User: The target is the BspC domain-containing protein from Hyphomicrobiales, and the binder is a nanobody. Both are numbered sequentially along the chains shown.
Target: MKSMRLLMITAIALASVSGPSRAEAPPRKSADYKGNYRTLVKDQHASPQIADCIATGHDLVKKSRAFDRLGFTDSDVKGTKVKRQTGTFSPADRSVVSTIVSVPGQARMRSGSVDWTDITLRCGFRKDSLRAIEIKPKAR
Starting binder: QVQLVESGGGLVQAGGSLRLSCAASGFTVSTYNIYWYRQAPGKEREWVAAILAIFGSAEYADSVKGRFTISRDNAKNTVYLQMNSLKPEDTAVYYCYVRASGRYWGQGTQVTVSA

Predicted starting complex, target first:
């Protein structure tokens, strides 16, 4: 039957549907996460959500194909934007979130000149739970 | 006003060492990310090393890892690049850089490594 063969082809295409640029579920927490989180709260006076965002971002970047390191300053933490509005995380990640934390920073590129570029670390929360995270390059 | 002044460049034989200094004013070096870049004649400026404010880690380009060490002296508000086991390909003008309220570069210091 023609429809059954189309379903087989669709199933193969669905196996590759996990697009490379979709925002991921937050990575598993590394051994460094707890110490990094604590330092941000205690020494940088970051809110729990901002600290969770940055500490999780350091774990995320280890798996990124584009970047291998994040760098933040005290003024980046202070300049973090928190938007409390229910909506989708991004056009590429339709996860429903109630808060978006946007942290300015820099990331080291893995390839090319192996340079640092300006980025925004975006974290989407549903209540107090981190649900989506991405490292977004800034336009030049 | 933010200023960065590099010093410590010079002529050195291959296998030698130099220490570059980046004296900073108008900001506190411990609260910002400080970067070393270099530019060889006819090449694009390339990143060499960084010392990060939050979590304090030092980061290096693969080409200098194990040979160069970045550090800071908060009392002197100065960042250093210790360069050991120098090679002719390390010949370049070395710049320090900070992203603060804006983007600021030092004037650069010439490092020349003879074969």
């Amino acid at each position: 039957m023609k429809s059954m063969r189309l379903l087989m082809i669709t199933a193969i295409a669905l196996a590759s549907v996990s697009g490379p640029s979709r925002a991921e579920a937050p990575p598993r927490k590394s051994a460094d996460y707890k110490g990094n989180y604590r330092t941000l709260v205690k020494d940088q006076h970051a809110s729990p959500q901002i600290a969770d965002c940055i500490a999780t971002g350091h774990d995320l970047v280890k798996k990124s194909r584009a970047f291998d390191r994040l760098g933040f300053t005290d003024s980046d933490v202070k300049g973090t934007k928190v938007k409390r509005q229910t909506g989708t995380f991004s056009p590429a990640d339709r996860s429903v979130v109630s808060t978006i934390v946007s942290v300015p920073g820099q990331a080291r590129m893995r390839s090319g000149s192996v340079d640092w570029t300006d980025i925004t670390l975006r974290c989407g929360f549903r209540k107090d739970s981190l649900r989506a995270i991405e490292i977004k390059p800034k336009a030049r | 006003q933010v200023q960065l002044v590099e010093s410590g460049g010079g002529l050195v034989q291959a296998g030698g060492s130099l220490r570059l200094s980046c004296a900073a004013s108008g900001f506190t070096v411990s609260t910002y990310n400080i970067y070393w870049y270099r530019q060889a004649p006819g090449k694009e400026r390339e990143w060499v090393a960084a010392i990060l404010a939050i979590f304090g880690s030092a980061e290096y380009a693969d080409s200098v890892k194990g040979r160069f060490t970045i550090s800071r002296d908060n009392a002197k508000n100065t960042v250093y690049l210790q360069m050991n086991s120098l090679k002719p390909e390390d010949t370049a003008v070395y710049y320090c850089y900070v992203r603060a309220s804006g983007r600021y570069w030092g004037q650069g210091t010439q490092v020349t490594v003879s074969a």
Every structure and every effect on binding here is computed, judged from how a structure prediction model scored the interface, not measured. Step one is Asn33 to Leu. The binder's Asn33, in CDR1, only grazes the target's Gly71, Phe72 and Thr73. Can the Leu33 variant out-bind the starting design?

Model: No, it is predicted to fall short, by a plain margin, so the starting design remains the current lead. The model finds no placement for Leu33 that it trusts. Asn33's light contacts don't explain the loss by themselves; trading a polar side chain for a greasy one may suit this spot poorly.

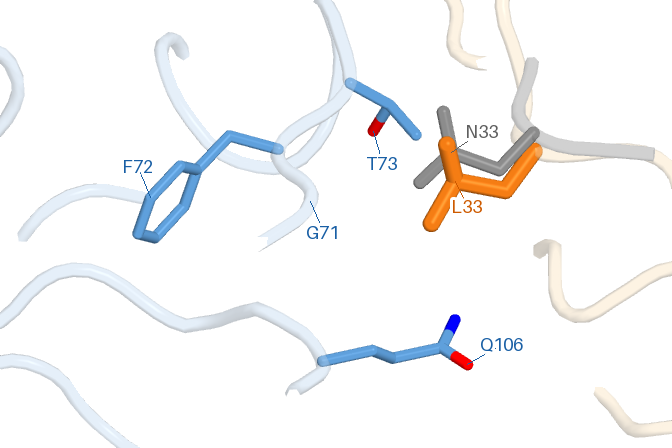
Asn33 to Leu, with the old side chain in gray, the new one in orange and the target's Gly71, Phe72, Thr73 and Gln106 in blue. The close-ups each come from a single predicted structure, whose polar contacts are dashed; a bond that most other predictions lack is treated as absent in the text.

User: Step two pairs Ala53 to Glu with Phe55 to Asn, both in CDR2. Ala53 lightly touches the target's Phe72 and Thr73, while Phe55 packs against its Asn36, Thr39, Leu40 and His58. Imagine a binder that differs from the current lead only by these swaps. How would its affinity compare?

Model: Much lower, by prediction, and the lead is unchanged. Neither new side chain gets a reliable position. Polar Asn55 is probably a weak substitute for Phe against Leu40, but the swaps came together, so the blame can't be divided.

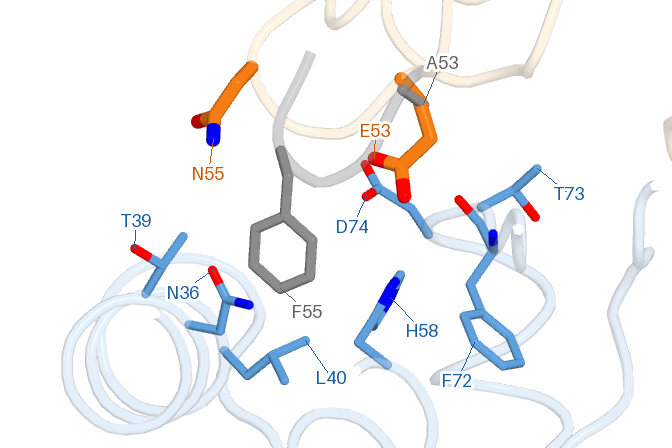
Phe55 to Asn and Ala53 to Glu, laid onto the earlier design's pose, near the target's Asn36, Thr39, Leu40, His58, Phe72, Thr73 and Asp74.

User: Step three returns to CDR1 with Asn33 to Tyr. Asn33 has only those faint contacts with the target's Gly71, Phe72 and Thr73. I'm worried this might wreck binding. Should I be?

Model: Yes, binding is predicted to worsen by a large margin, and the current lead stands. The modelled position of Tyr33 can't be relied on. Tyr is much bulkier than Asn, so crowding is a reasonable guess, though no contact confirms it.

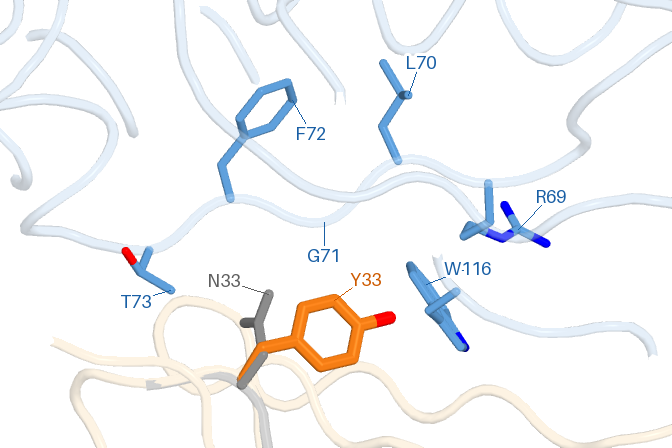
Asn33 to Tyr, laid onto the earlier design's pose, near the target's Arg69, Leu70, Gly71, Phe72, Thr73 and Trp116.

User: Step four combines Tyr35 to Gln in CDR1 with Phe55 to Tyr in CDR2. Tyr35 hydrogen-bonds to the target's Gln106 and packs on its Trp116; Phe55 covers Asn36, Thr39, Leu40 and His58. Is this double variant going to bind the target worse?

Model: Yes, far worse in the prediction, so it is set aside. The model commits to no arrangement of either residue. Gln35 lacks the aromatic ring that Tyr35 lays against Trp116, which may hurt, but nothing here separates its effect from that of Tyr55.

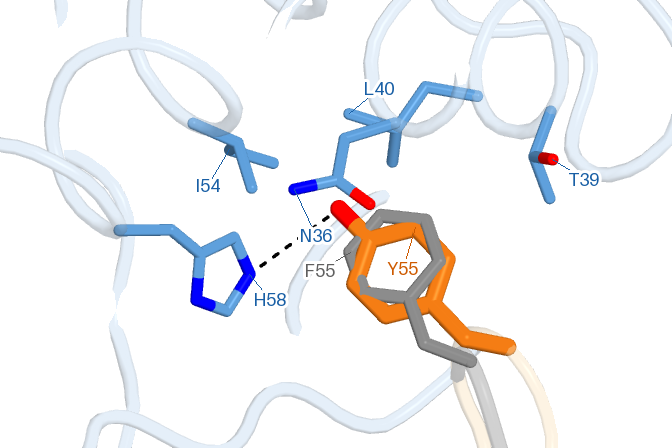
Phe55 to Tyr, near the target's Asn36, Thr39, Leu40, Ile54 and His58.

User: Step five is Tyr35 to Arg plus Arg99 to Glu. Tyr35 has the Gln106 and Trp116 contacts just described. Arg99, in CDR3, forms salt bridges with the target's Asp76 and Asp118 and packs on Gln106 and Asp118. Can this variant out-bind the current lead?

Model: No, it is expected to fall far short, and the lead holds. The interface is too uncertain to read new contacts from. Glu99 would put a negative charge near two target aspartates, where repulsion is likely, though Arg35 may share the blame.

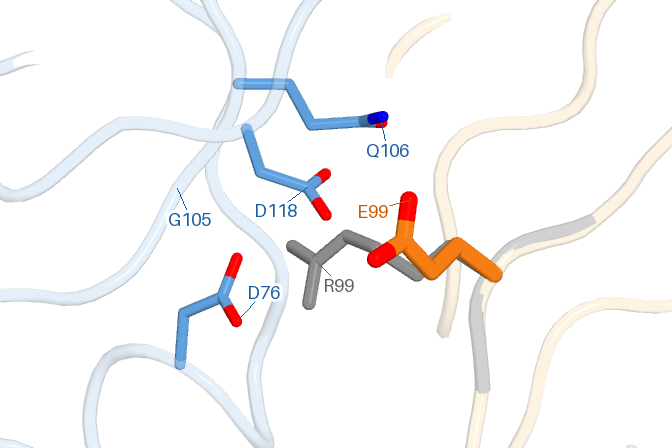
Arg99 to Glu, laid onto the earlier design's pose, near the target's Asp76, Gly105, Gln106 and Asp118.

User: Step six changes that CDR3 residue alone: Arg99 to Leu. At stake are the salt bridges to the target's Asp76 and Asp118 and the packing on Gln106 and Asp118. How would the affinity of a binder with only this swap compare with the current lead's?

Model: Much lower, according to the prediction; the lead is kept. Leu99 has no dependable modelled contacts. Because this swap stands alone, the loss belongs to position 99, and the likely reason is that Leu has no charge to offer the aspartates.

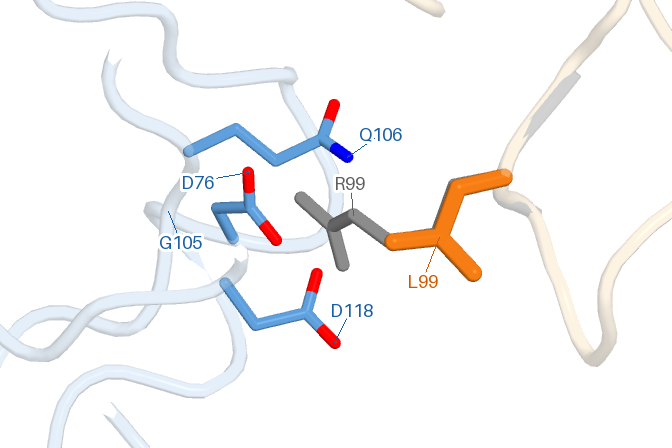
Arg99 to Leu, near the target's Asp76, Gly105, Gln106 and Asp118.

User: Step seven is a tiny trim in CDR2, Ala53 to Gly. Ala53 merely brushes the target's Phe72 and Thr73. I'm worried even this might wreck binding. Should I be?

Model: Yes, the predicted drop is large, and the current lead survives. The model gives no trustworthy position for Gly53. Such slight contacts don't account for so big an effect; Gly's extra backbone freedom may loosen the loop, but that is only an inference.

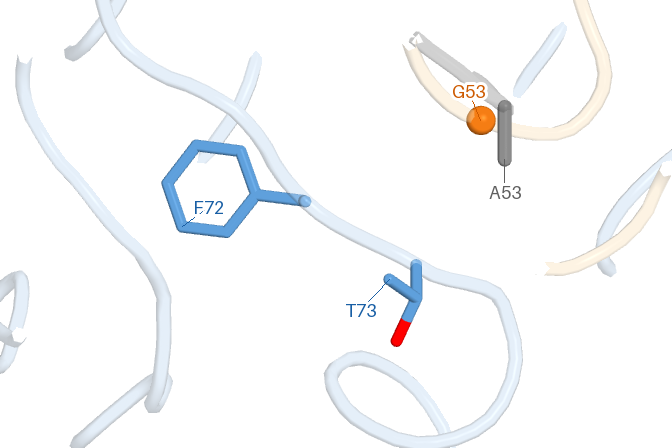
Ala53 to Gly, laid onto the earlier design's pose, near the target's Phe72 and Thr73.

User: Step eight is Leu52 to Tyr, also in CDR2. Leu52 packs on the target's Gly71 and Trp116. Is the Tyr52 variant going to bind worse?

Model: Yes, much worse by the model's reckoning, so Leu52 stays in the lead. No confident set of contacts replaces the old ones. Tyr is larger than Leu, and the space beside Gly71 and Trp116 may not accommodate it.

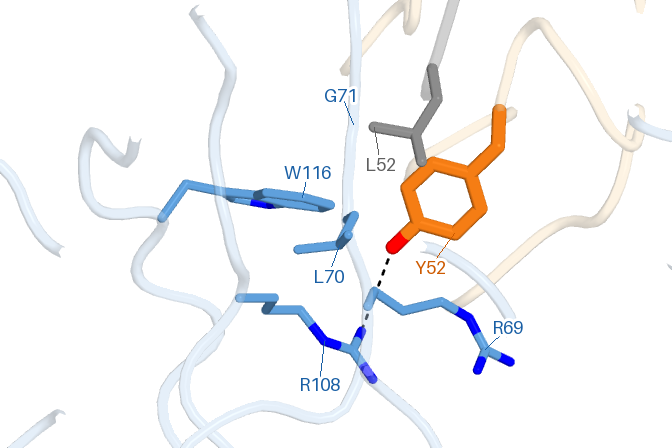
Leu52 to Tyr, near the target's Arg69, Leu70, Gly71, Arg108 and Trp116.

User: Step nine moves to CDR3 with Tyr97 to Trp. Tyr97 has no steady contact with the target. Can the Trp97 variant out-bind the current lead?

Model: No, it is predicted to tie, and a tie doesn't displace the lead. Trp97 just reaches the target's Gln106. One faint contact from a larger aromatic seems to add little.

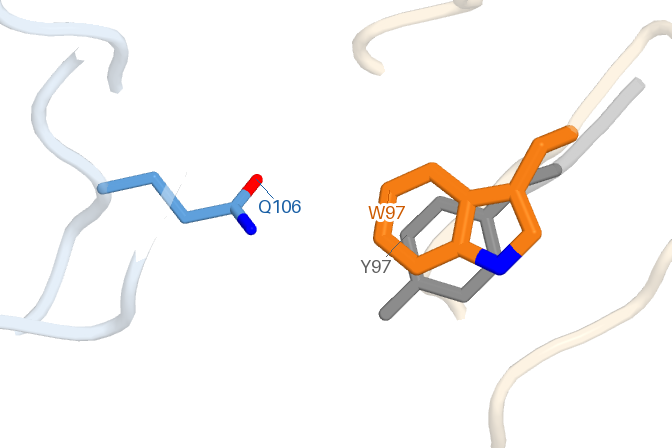
Tyr97 to Trp, near the target's Gln106.

User: Step ten joins two CDR2 swaps, Leu52 to His and Phe55 to Leu. Leu52 packs on the target's Gly71 and Trp116, and Phe55 on its Asn36, Thr39, Leu40 and His58. Imagine a binder with just these differences from the current lead. How would its affinity compare?

Model: Far lower, as predicted, and the lead doesn't move. Neither residue is placed with confidence. His52 is more polar than Leu and may suit the Trp116 surface less well, but this pair can't show which swap does the damage.

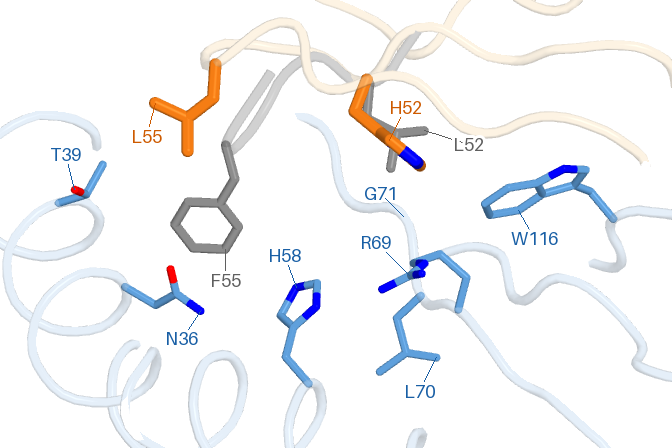
Phe55 to Leu and Leu52 to His, laid onto the earlier design's pose, near the target's Asn36, Thr39, His58, Arg69, Leu70, Gly71 and Trp116.

User: Step eleven tries Arg99 to Asn, a polar but uncharged replacement. Arg99 still bridges the target's Asp76 and Asp118 and packs on Gln106 and Asp118. I'm worried this might wreck binding. Should I be?

Model: Yes, binding is predicted to worsen, plainly rather than drastically, and the lead keeps Arg99. Asn99's own contacts remain unclear. It is polar, but it can't supply the positive charge that probably matters beside those aspartates.

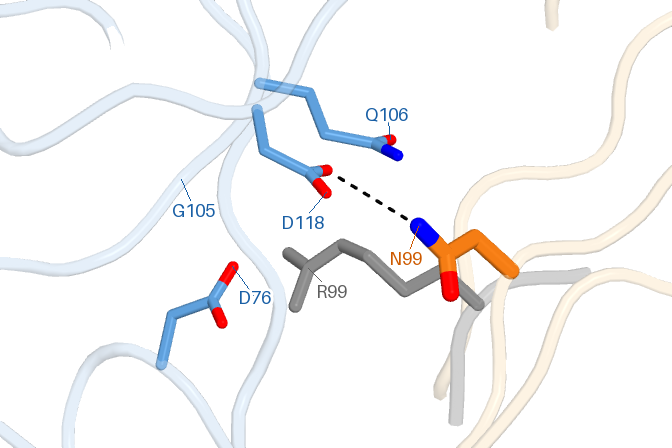
Arg99 to Asn, near the target's Asp76, Gly105, Gln106 and Asp118.

User: Step twelve pairs Tyr35 to Phe with Phe55 to Leu. Tyr35 hydrogen-bonds to the target's Gln106 and packs on Trp116; Phe55 packs on Asn36, Thr39, Leu40 and His58. Is this variant going to bind worse?

Model: No, far better in the prediction, and it becomes the current lead. Phe35 packs on Gln106 and Trp116 without the hydrogen bond. Leu55 keeps all four of Phe55's contacts, and its backbone hydrogen-bonds to the target's Gln44, as does Ala53's. Ile54 also reaches Val77. Both new side chains are apolar, which probably suits these surfaces, but the gain belongs to the pair.

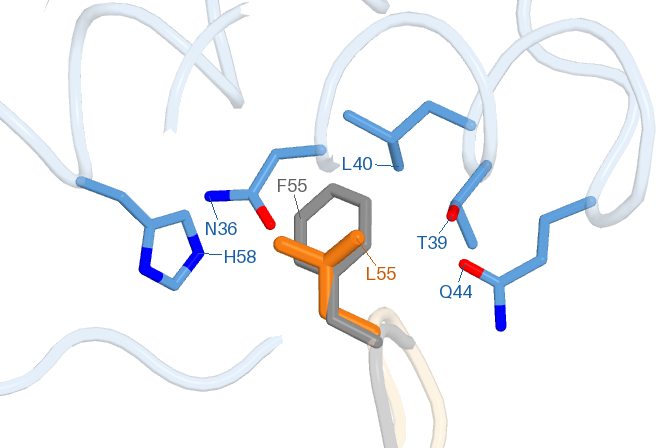
Phe55 to Leu, with the old binder laid onto the new pose, near the target's Asn36, Thr39, Leu40, Gln44 and His58.

User: Step thirteen starts from that lead and makes Phe35 to Val. Phe35 packs on the target's Gln106 and Trp116. Can the Val35 variant out-bind the current lead?

Model: No, it is predicted to fall far short, so Phe35 stays. Val35 hardly meets Trp116 and loses Gln106, while Leu52 no longer packs on Gly71. Val is apolar, but probably too short to cover Trp116 well.

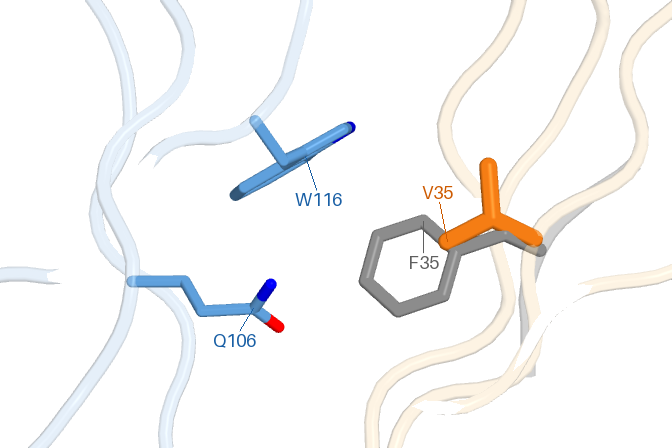
Phe35 to Val, near the target's Gln106 and Trp116.

User: Step fourteen combines Leu55 to Ala with Arg99 to Ser. Leu55 packs on the target's Asn36, Thr39, Leu40 and His58, with a backbone hydrogen bond to Gln44. Arg99 has its salt bridges to Asp76 and Asp118 and packs on Gln106. How would this variant's affinity compare with the current lead's?

Model: Much lower, on the model's estimate, and the lead is retained. It offers no firm position for Ala55 or Ser99. One swap removes apolar bulk and the other a positive charge; either loss could hurt, and they aren't separated here.

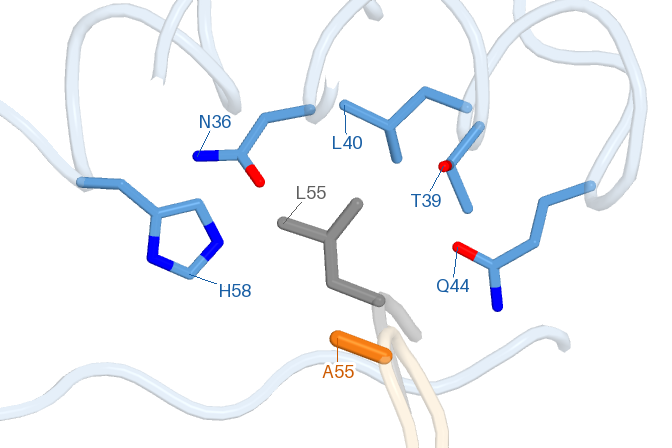
Leu55 to Ala, near the target's Asn36, Thr39, Leu40, Gln44 and His58.

User: Step fifteen changes position 55 alone, Leu55 to Asn. The same packing on the target's Asn36, Thr39, Leu40 and His58 is at stake, along with the backbone bond to Gln44. I'm worried this might wreck binding. Should I be?

Model: Yes, a large loss is predicted, and Leu55 remains in the lead. Asn55's contacts can't be read reliably. As a lone swap, it ties the loss to this position, where a polar side chain is probably a poor partner for Leu40.

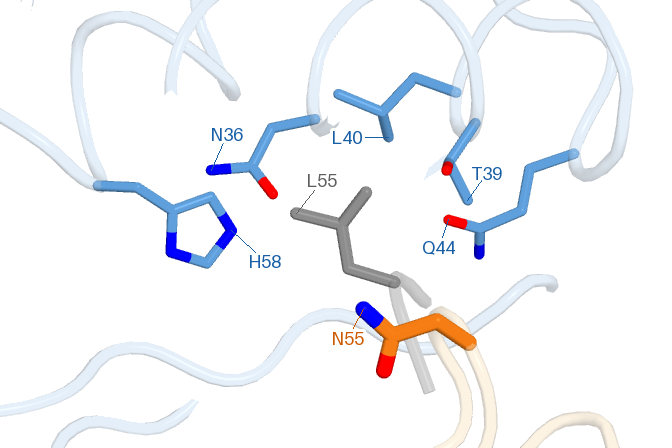
Leu55 to Asn, near the target's Asn36, Thr39, Leu40, Gln44 and His58.

User: Step sixteen is Phe35 to Leu. Phe35 packs on the target's Gln106 and Trp116. Is the Leu35 variant going to bind worse?

Model: No, better, by a plain predicted margin, and it takes over as the current lead. Leu35 gives up Gln106 but still packs on Trp116, where Ala50 now joins it. Ser57 gains a hydrogen bond to Arg69, and Glu59 a salt bridge with Arg108. Leu may be long enough to cover Trp116 while leaving its neighbors room to settle.

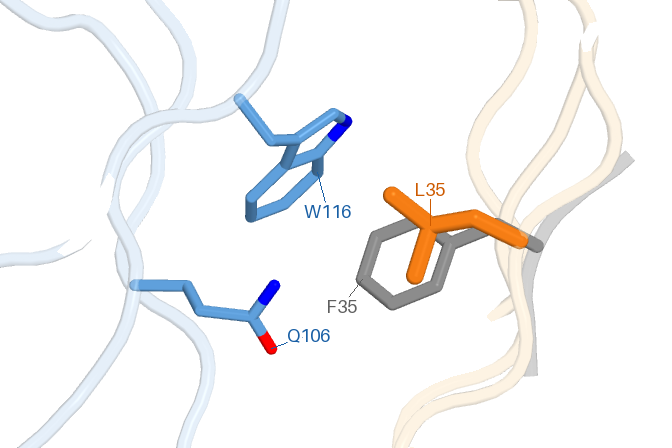
Phe35 to Leu, near the target's Gln106 and Trp116.

User: Step seventeen goes to CDR3 with Ala100 to Gly. Ala100 has no steady contact with the target. Can the Gly100 variant out-bind the current lead?

Model: Yes, it is predicted to, by a plain margin, and it becomes the new lead. The backbones of Gly100 and Ser101 both hydrogen-bond to the target's Ser75, and Trp47 adds packing on Asp115, though Ser57 loses its bond to Arg69. Gly's flexibility may help the loop approach Ser75.

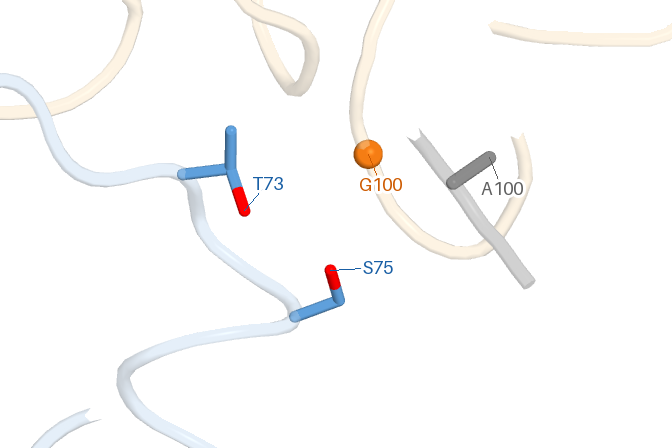
Ala100 to Gly, near the target's Thr73 and Ser75.

User: Step eighteen is Asn33 to Val. In the current lead, Asn33 packs on the target's Thr73 and hydrogen-bonds to Gln106. How would the affinity of a binder with only this swap compare?

Model: Far lower, by prediction, so the lead keeps Asn33. Val33 has no position the model stands behind. Its side chain can't form a hydrogen bond to replace the one with Gln106, a likely part of the loss.

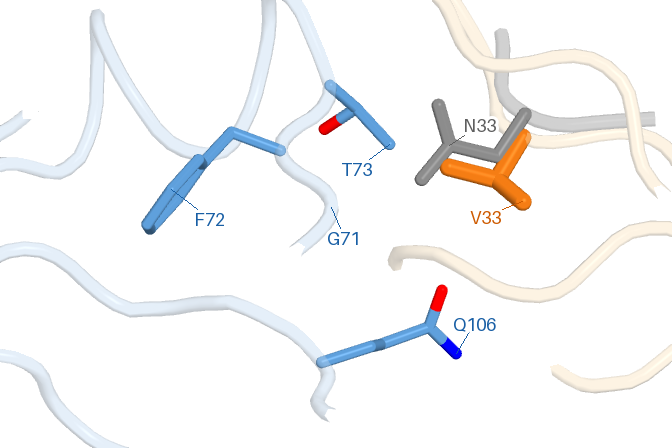
Asn33 to Val, near the target's Gly71, Phe72, Thr73 and Gln106.

User: Which design is best overall, and what does this target want from a binder?

Model: The best is the step seventeen design, which carries Leu35, Leu55 and Gly100 and is predicted to bind far better than the start.
Final binder: QVQLVESGGGLVQAGGSLRLSCAASGFTVSTYNILWYRQAPGKEREWVAAILAILGSAEYADSVKGRFTISRDNAKNTVYLQMNSLKPEDTAVYYCYVRGSGRYWGQGTQVTVSA

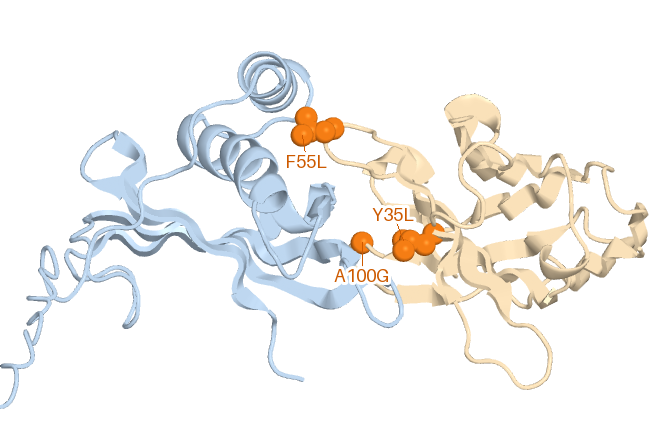
The whole final complex, with the target in pale blue, the binder in pale orange and the side chains that differ from the start as orange spheres.

The predictions favor a mid-sized apolar side chain at position 35, against the target's Trp116: Leu beats Phe, and Val falls well behind. They also favor Leu at 55, over Asn36, Thr39, Leu40 and His58. Asn fails there alone; Ala and Tyr fail only in combinations, so the case against them is weaker. Leu52 is worth keeping beside Gly71 and Trp116, since Tyr alone is costly and His fails in a pair.

Position 99 wants Arg's positive charge facing Asp76 and Asp118. Leu and Asn each lose on their own, and Glu and Ser lose alongside other swaps. Asn33 is best left alone, as Leu, Tyr and Val all do worse. Ala53 also looks sensitive: even Gly is costly, for reasons the contacts don't settle. Gly100 is favored where the CDR3 backbone meets Ser75, while Trp at 97 brings no clear gain.

So keep apolar contacts near Trp116 and Leu40, keep positive charge by the aspartates, and avoid added bulk at 33 and 52. Whether any of these designs really binds remains unknown.